# Designing a minibinder for a tetratricopeptide repeat protein

The target is a tetratricopeptide repeat protein from Candidatus Pelagibacterales, possibly just one domain of it.

Target sequence: MFDYKKIELLIKENKIEKAQKELSNLGNKYYKNDKYLILRSKIFYKNKLYYIAIDTLLIALQFYKHEEIFELLADIYKTIGNEPLSKKMLQKDIRAEVVENLKAQLSNIPKKNV

Starting binder: EEEEEIEELLESMSDEELIEYLRKKLSDLYKLMKEYGKDAFEDKDGAFDKLLKKFNKILDIVWDKLRKKK

The predicted pose of the binder on its target:
């Protein structure tokens, strides 16, 4: 069983290095689990690697449409100063289309600082 | 053996090179998902599964390398 709640608690307690180590050890078995990708994104977000966190969540949305993912995307976009995208992630009627446009951009734009 | 060679290469990269490499792997992953869809995700030990596993290993290397510079 994937004990994602232990890792969530470590992240909440700001024990990011422990959380990453535990998550990395579980990756060979759980790399396709919905919570696994979300937790990887949270760890990158806490370490200020914002665009890696965003891209990881966009991949997760290919398979899972959890509200938590949209809420996290909104939070990250707000943190990096993209208020329009942040608000769009919370609009249930348009966010699916917005996400598809963002996924299309994954293949086109390398970024210098993520 | 191939993985060991890749790990040595990645460890020698500059931060910018590493991020570009990661972004390329994300792009490859997205293209496979778009081409094969849900069937690619369900296919054990297929091309998508192998790329996703490699992507997760790259994330570990990126973390180890970049966390020390924050």
């Amino acid at each position: 069983m994937f004990d994602y709640k232990k890792i969530e608690l470590l992240i909440k307690e700001n024990k990011i290095e422990k959380a990453q180590k535990e998550l990395s050890n579980l990756g060979n078995k759980y790399y396709k689990n919905d919570k696994y990708l979300i937790l990887r994104s949270k760890i990158f977000y806490k370490n200020k690697l914002y665009y890696i966190a965003i891209d990881t969540l966009l991949i997760a949305l290919q398979f899972y449409k959890h509200e938590e993912i949209f809420e996290l995307l909104a939070d990250i976009y707000k943190t990096i100063g993209n208020e329009p995208l942040s608000k769009k992630m919370l609009q249930k009627d348009i966010r699916a289309e917005v996400v598809e446009n963002l996924k299309a951009q994954l293949s086109n734009i390398p970024k210098k600082n993520v | 053996e191939e993985e060991e060679e890749i790990e040595e290469l990645l460890e020698s990269m500059s931060d910018e090179e590493l991020i570009e490499y990661l972004r390329k792997k994300l792009s490859d992953l997205y293209k496979l998902m778009k081409e094969y869809g849900k069937d690619a995700f369900e296919d054990k030990d297929g091309a998508f599964d192998k790329l996703l596993k490699k992507f997760n290993k790259i994330l570990d290397i990126v973390w180890d390398k970049l966390r020390k510079k924050k």

All structures and binding outcomes here are computed by a model, not measured.

## The middle of the interface

How does F41Y + L52Y compare with the starting binder, the first incumbent?

Prediction: The mutant is expected to reduce affinity, so the incumbent stays. Binder Phe41, in helix 3, rests against target Lys32 and Phe63, and binder Leu52, in helix 4, against target Tyr31 and Lys32. The larger, more polar tyrosines may fit poorly, but the mutant has no reliable pose to inspect.

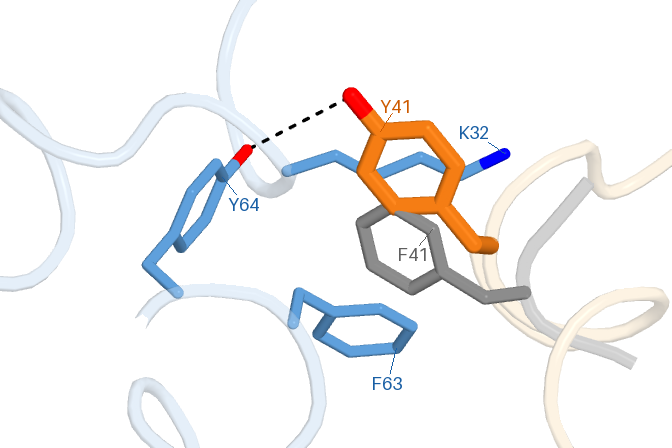
F41Y beside target Lys32, Phe63 and Tyr64, with the old side chain gray, the new one orange and target residues blue. Throughout, dashed lines are the polar contacts of just the one model drawn; the text follows the consensus of the predictions, so the two can differ.

What does R23Q + N56Q do?

Prediction: Predicted binding is much weaker. Binder Arg23, in helix 2, forms a salt bridge with target Asp55, and binder Asn56, in helix 4, hydrogen-bonds to target Arg40. Glutamine removes the charge at one position and lengthens the side chain at the other. Either could matter, and the model cannot place this mutant with confidence.

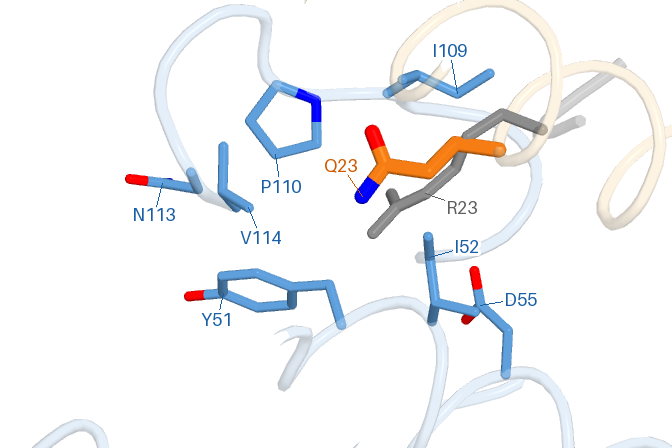
R23Q near target Asp55, Ile109 and Asn113.

How does F55I + L59Q, in helix 4, fare?

Prediction: The pair is computed to be favorable and becomes the incumbent. Binder Leu59 lies against target Arg40 and Phe44. Gln59 keeps that packing and adds hydrogen bonds to target Arg40 and Thr56, so an amide seems to suit this partly polar spot. Binder Phe55 only grazes target Thr56 and Ile55 makes no lasting contact, though an indirect contribution is possible.

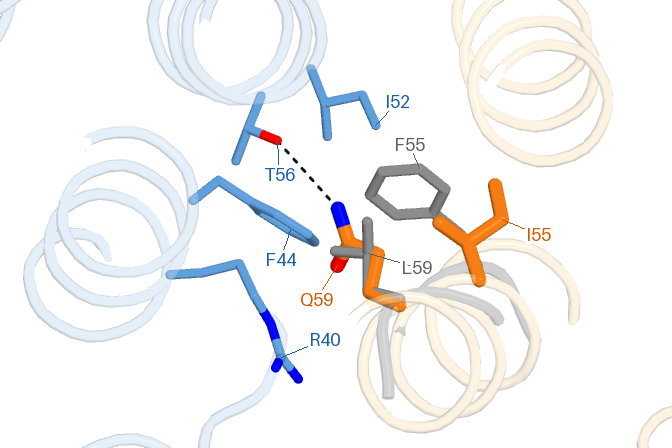
L59Q and F55I with target Arg40, Phe44, Ile52 and Thr56.

What follows from L22Y + D49W?

Prediction: The mutant is expected to enhance affinity greatly, and both mutations are carried forward. In helix 2, binder Leu22 touches target Phe44 and Ile52, whereas Tyr22 lies against target Ile52 and Asp55 and hydrogen-bonds to the aspartate. In helix 4, binder Asp49 has a hydrogen bond to target Tyr31 and a salt bridge to target Lys32. Trp49 trades these for packing against target Lys32 and Phe63, where a broad ring may cover more nonpolar surface.

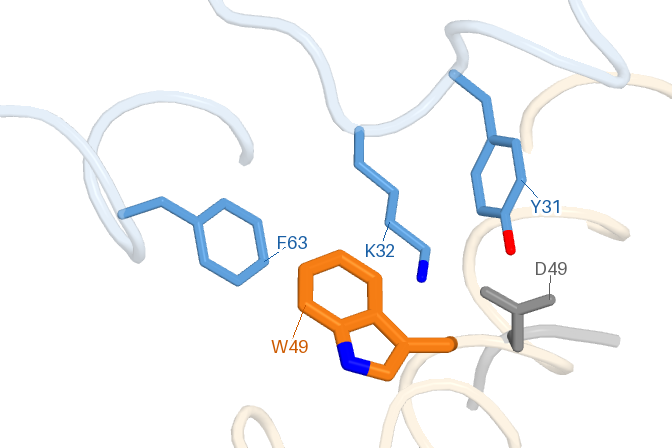
D49W beside target Tyr31, Lys32 and Phe63.

What happens with L26E + Y30D in helix 2?

Prediction: These mutations are predicted to destabilize the complex severely. Binder Leu26 nestles against target Asp55, Ile59 and Leu106, while Glu26 keeps only the aspartate, bringing like charges together. Binder Tyr30 leans on target Lys103 and Leu106 and hydrogen-bonds to the backbone of target Asp55, but the short Asp30 scarcely reaches the lysine. Repulsion and lost hydrophobic packing probably both contribute.

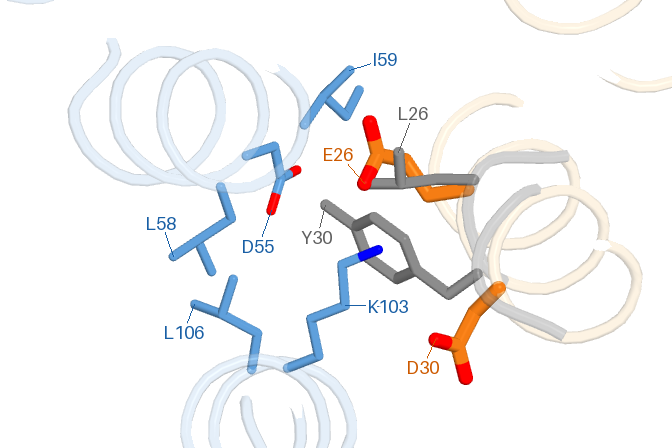
Y30D and L26E with target Asp55, Ile59, Lys103 and Leu106.

How does F41L + N56D compare?

Prediction: It is expected to help and takes over as the incumbent. Binder Asp56 preserves the asparagine's packing on target Tyr31 and Tyr36 and its hydrogen bond to the latter, while gaining a salt bridge with target Arg40. Binder Leu41 merely brushes target Gln62 and Phe63, which Phe41 packs against. The new charge pair is the likelier benefit, although neither mutation is tested alone.

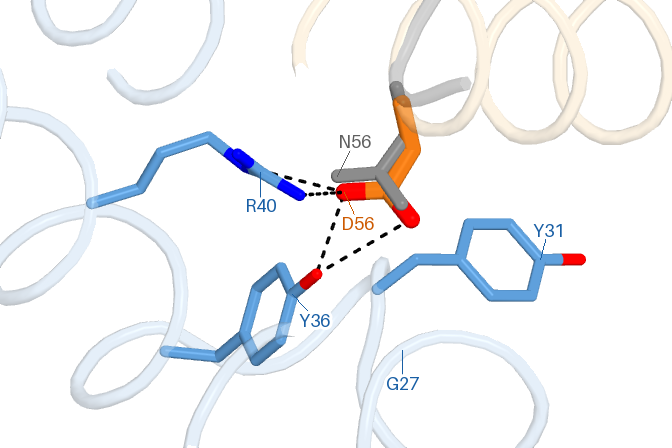
N56D among target Tyr31, Tyr36 and Arg40.

What is the effect of Y22F + L66F?

Prediction: The pair is computed to be highly unfavorable. Phe22 lacks the hydroxyl that links binder Tyr22 to target Asp55. Near the end of helix 4, binder Leu66 fits against target Leu49 and Val114, where a ring might be too bulky. No dependable pose emerges, so both explanations are tentative.

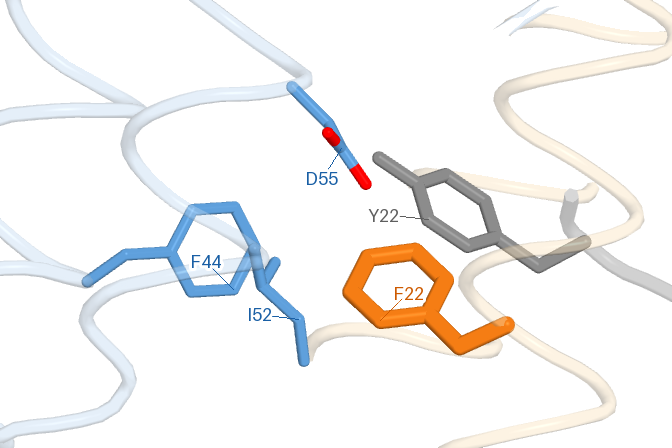
Y22F near target Phe44, Ile52 and Asp55.

## Binder Tyr30 and the face of helix 4

What does Y30F + I55L do?

Prediction: Predicted binding is far weaker. Binder Phe30 keeps the tyrosine's contacts with target Gln62, Lys103 and Leu106 and adds target Leu58 and Ile59. Binder position 55 only skims target Ile59 with either side chain. These local contacts do not explain the drop, but elsewhere binder Glu20 loses its salt bridge to target Lys111, and binder Tyr22 its hydrogen bond to target Asp55.

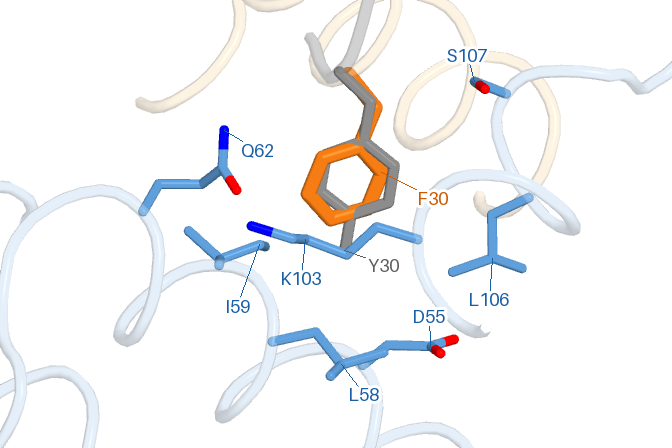
Y30F with target Leu58, Ile59, Gln62, Lys103 and Leu106.

And Y30F + L52M?

Prediction: Expected affinity is about unchanged, and the incumbent stays. Binder Phe30 packs as in the previous mutant. Binder Met52 retains leucine's contacts with target Tyr31 and Phe63 and also reaches target Lys32 and Ile59, without net benefit. This points to I55L as the earlier liability, unless methionine is offsetting a cost of Y30F.

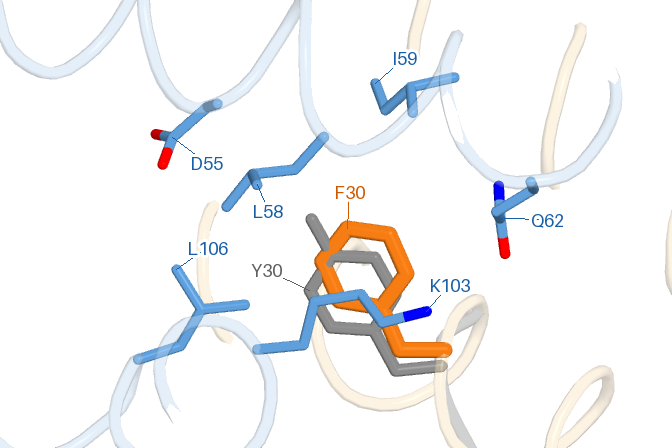
Y30F beside target Asp55, Leu58, Ile59, Gln62 and Leu106.

How does V62I + W63Y, in helix 4, fare?

Prediction: The pair is computed to be roughly neutral and is not kept. Binder Trp63 spreads across target Ile16, Glu17, Gln20, Ile43, Phe44 and Asn47. Tyr63 lets go of target Ile16 but hydrogen-bonds to target Glu17 and Asn47, plausibly an even trade. Binder Ile62, like the valine, hardly touches the target.

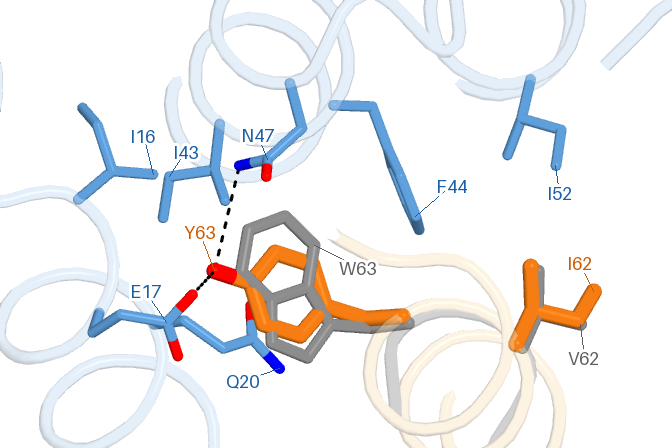
W63Y and V62I with target Ile16, Glu17, Phe44, Asn47 and Ile52.

What about Y30M + M33T in helix 2?

Prediction: The mutant is expected to hurt badly. Binder Met30 touches all of the tyrosine's partners plus target Leu58, Ile59 and Ser107. Binder Thr33 keeps methionine's contact with target Gln62 and adds a hydrogen bond to it. The cost may lie farther away, as binder Glu16 and Glu20 slip off target Lys111 and binder Ile19 leaves target Val114.

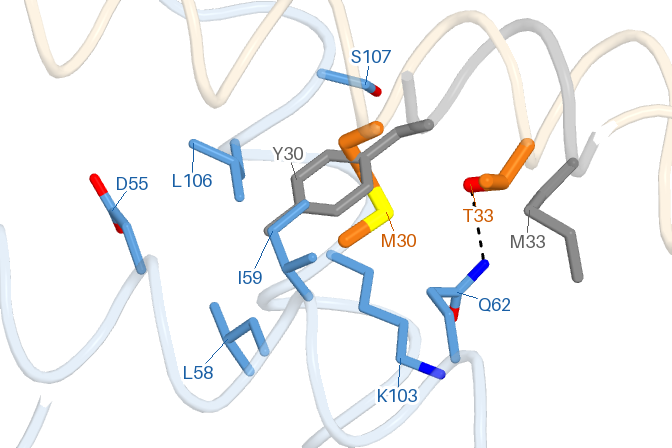
Y30M and M33T near target Leu58, Gln62, Lys103 and Ser107.

What comes of L41G + K70W?

Prediction: The combination is predicted to destabilize the complex. Binder Lys70, at the chain's end, rests on target Lys48 and Leu49, whereas Trp70 rests on target Leu49 and Val114. Binder Gly41 gives up little direct contact, but glycine's flexibility could loosen helix 3. The contacts do not single out a cause.

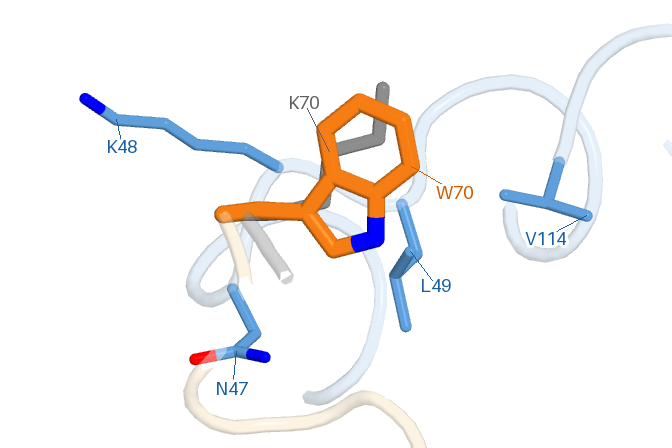
K70W beside target Lys48, Leu49 and Val114.

How does L52I + V62R compare?

Prediction: It is expected to reduce affinity sharply. The binder shifts, and its Ile52 meets target Tyr36 instead of leucine's partners, target Tyr31 and Phe63. Binder Val62 just grazes target Ile52, while the long Arg62 lies against target Leu49. Altered branching at 52 or bulk at 62 could drive the movement, in which binder Tyr22 loses its hydrogen bond to target Asp55.

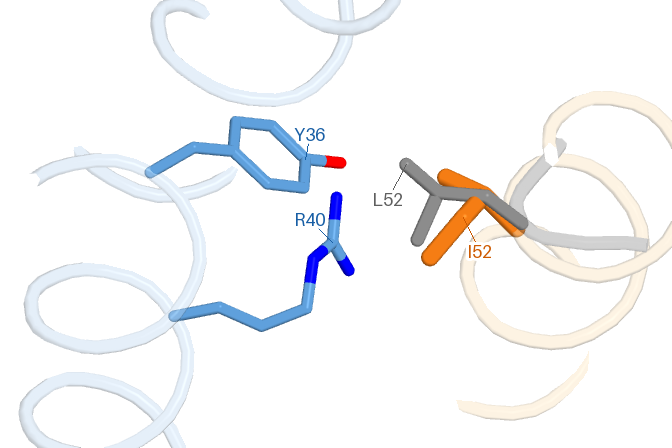
L52I with target Tyr36 and Arg40, the old binder laid onto the new pose.

## Along the target's Gln20 helix and C-terminal tail

What does D60E + L66E do in helix 4?

Prediction: Predicted binding is much weaker, and the pose is uncertain. Binder Asp60 hydrogen-bonds to target Gln20 and Ser24 and pairs with target Arg40, a network that the longer glutamate may overshoot. Binder Glu66 would put a charge where leucine meets the nonpolar target Leu49 and Val114.

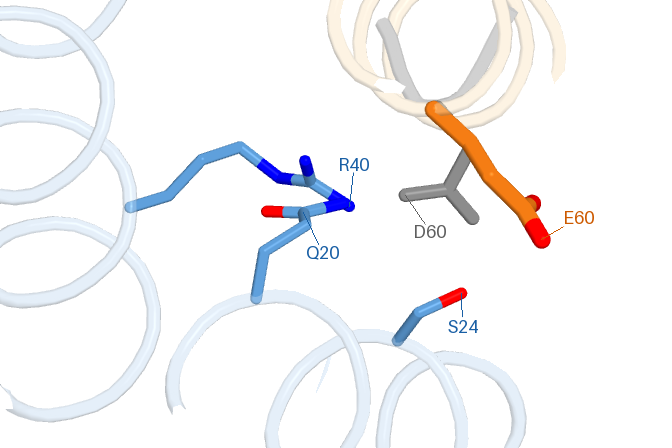
D60E near target Gln20, Ser24 and Arg40, the mutant laid onto the incumbent's pose.

What is the effect of I19Q + L41F?

Prediction: The mutant is computed to be strongly unfavorable. Binder Ile19, in helix 2, sits against Lys111 and Val114 of the target's tail. Gln19 holds no steady contact, and binder Glu16 and Glu20 also lose target Lys111. Binder Phe41 regains packing on target Phe63. Since earlier incumbents carry that phenylalanine, the loss of a hydrophobic hold on the tail is the likelier cause.

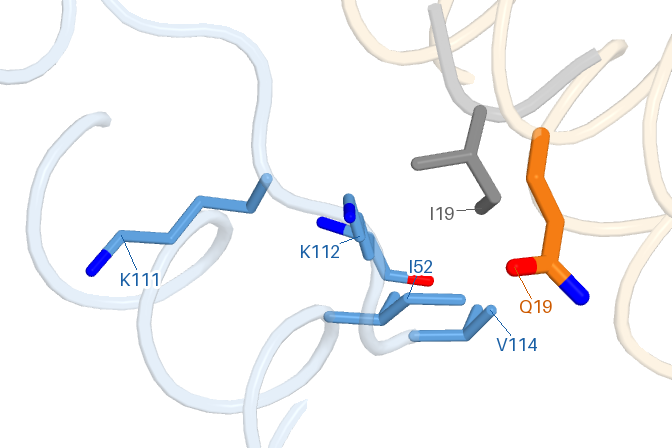
I19Q with target Ile52, Lys111 and Val114.

How does R23F + K57Q fare?

Prediction: It is predicted to destabilize the complex greatly, leaving no trustworthy pose. Binder Arg23 pairs with target Asp55, lies along target Leu106 and Ile109, and hydrogen-bonds to the backbone of target Asn113. Phenylalanine can make neither polar interaction. In helix 4, binder Lys57 has a hydrogen bond to target Asn28 that may also suffer. Both replacements of Arg23 accompany large losses, suggesting that it matters, though neither is tested alone.

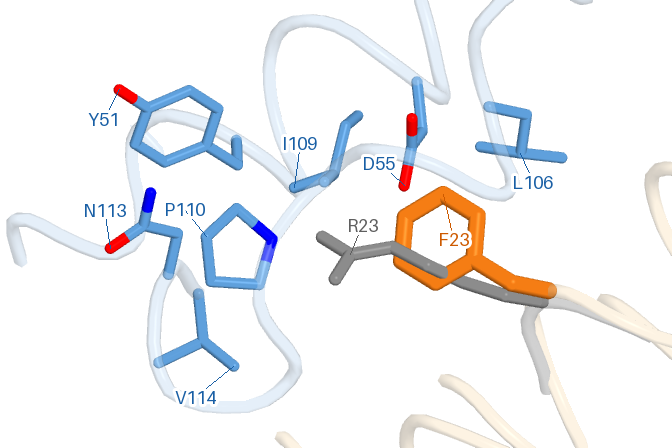
R23F near target Asp55, Leu106, Ile109 and Asn113, the mutant laid onto the incumbent's pose.

## Around target Lys32 and Phe63

What happens with W49D + W63Y?

Prediction: The pair is expected to hurt. Binder Asp49 recovers its hydrogen bond to target Tyr31 and salt bridge to target Lys32, but forfeits tryptophan's contact with target Phe63. Binder Tyr63 makes the same contacts as in the neutral V62I + W63Y mutant. That points to position 49, where packing seems worth more than the charge pair.

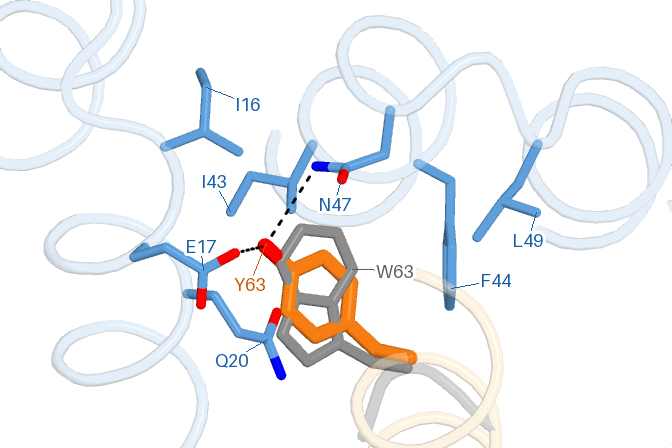
W63Y among target Ile16, Glu17, Gln20, Phe44 and Asn47.

What does W49F + V62Y do?

Prediction: Expected affinity falls steeply. The binder moves, and its Phe49 contacts target Tyr31 and Lys32 but misses target Phe63. Binder Tyr62 reaches target Leu49, and binder Glu16 and Glu20 lose target Lys111. Arg62 comes with a shift too, so a large side chain at 62 may be displacing the binder.

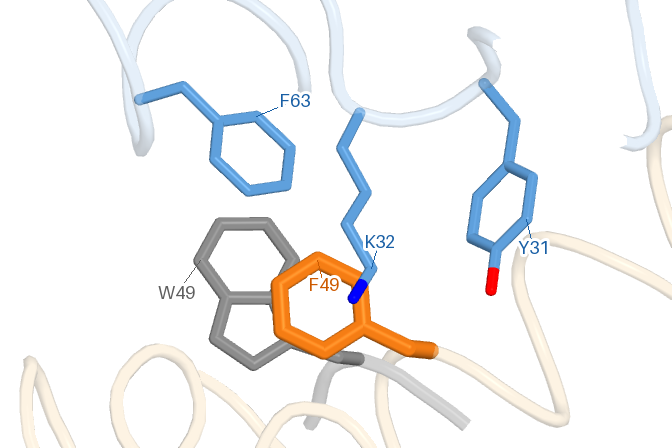
W49F beside target Tyr31, Lys32 and Phe63.

How does W49F + L52Y compare?

Prediction: Predicted binding is weaker. Binder Phe49 keeps tryptophan's partners, target Lys32 and Phe63, though with a smaller ring. Binder Tyr52 adds target Lys32 and Ile59 to leucine's contacts and hydrogen-bonds to the backbone of target Tyr31. Elsewhere, binder Gln59 stops packing on target Arg40. The smaller ring or crowding at 52 could be responsible.

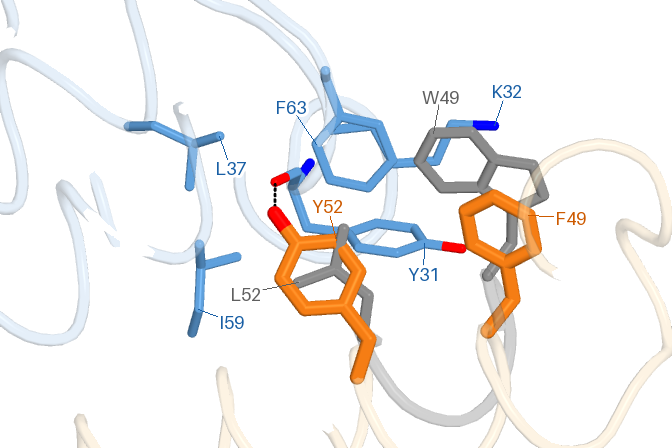
L52Y and W49F with target Tyr31, Lys32, Ile59 and Phe63.

## What this target wants

The best design carries L22Y + F41L + D49W + F55I + N56D + L59Q. Its interface is modelled with confidence, and its predicted binding is far stronger than the starting binder's.

Final binder: EEEEEIEELLESMSDEELIEYYRKKLSDLYKLMKEYGKDALEDKDGAFWKLLKKIDKIQDIVWDKLRKKK

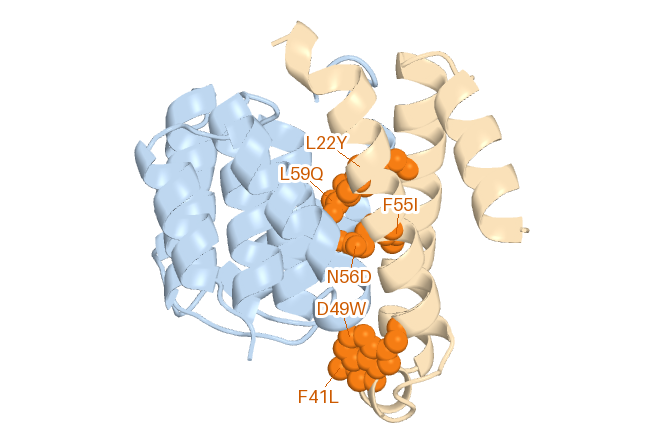
The final complex, with the target pale blue, the binder pale orange and side chains that differ from the start as orange spheres.

Because mutations come in pairs, preferences at single positions are inferences. On binder helix 4, the predictions favor Asp56, Gln59 and Asp60 as polar partners for target Arg40. They favor tryptophan at binder position 49 against target Lys32 and Phe63, with leucine or methionine at 52. Binder position 63 appears to accept tryptophan or tyrosine, and 66 is best left as leucine.

On binder helix 2, the predictions favor Tyr22 and Arg23 to engage target Asp55, nonpolar Leu26 and aromatic Tyr30 against target Leu106, and Ile19 with Glu20 to hold the target's tail.

They disfavor acids at binder positions 26, 30 and 66, large side chains at 62, and tyrosine or isoleucine at 52. Even the modest I55L swap is suspect. Extra local contacts are no sign of stronger predicted binding when the binder shifts or loses its hold on target Lys111.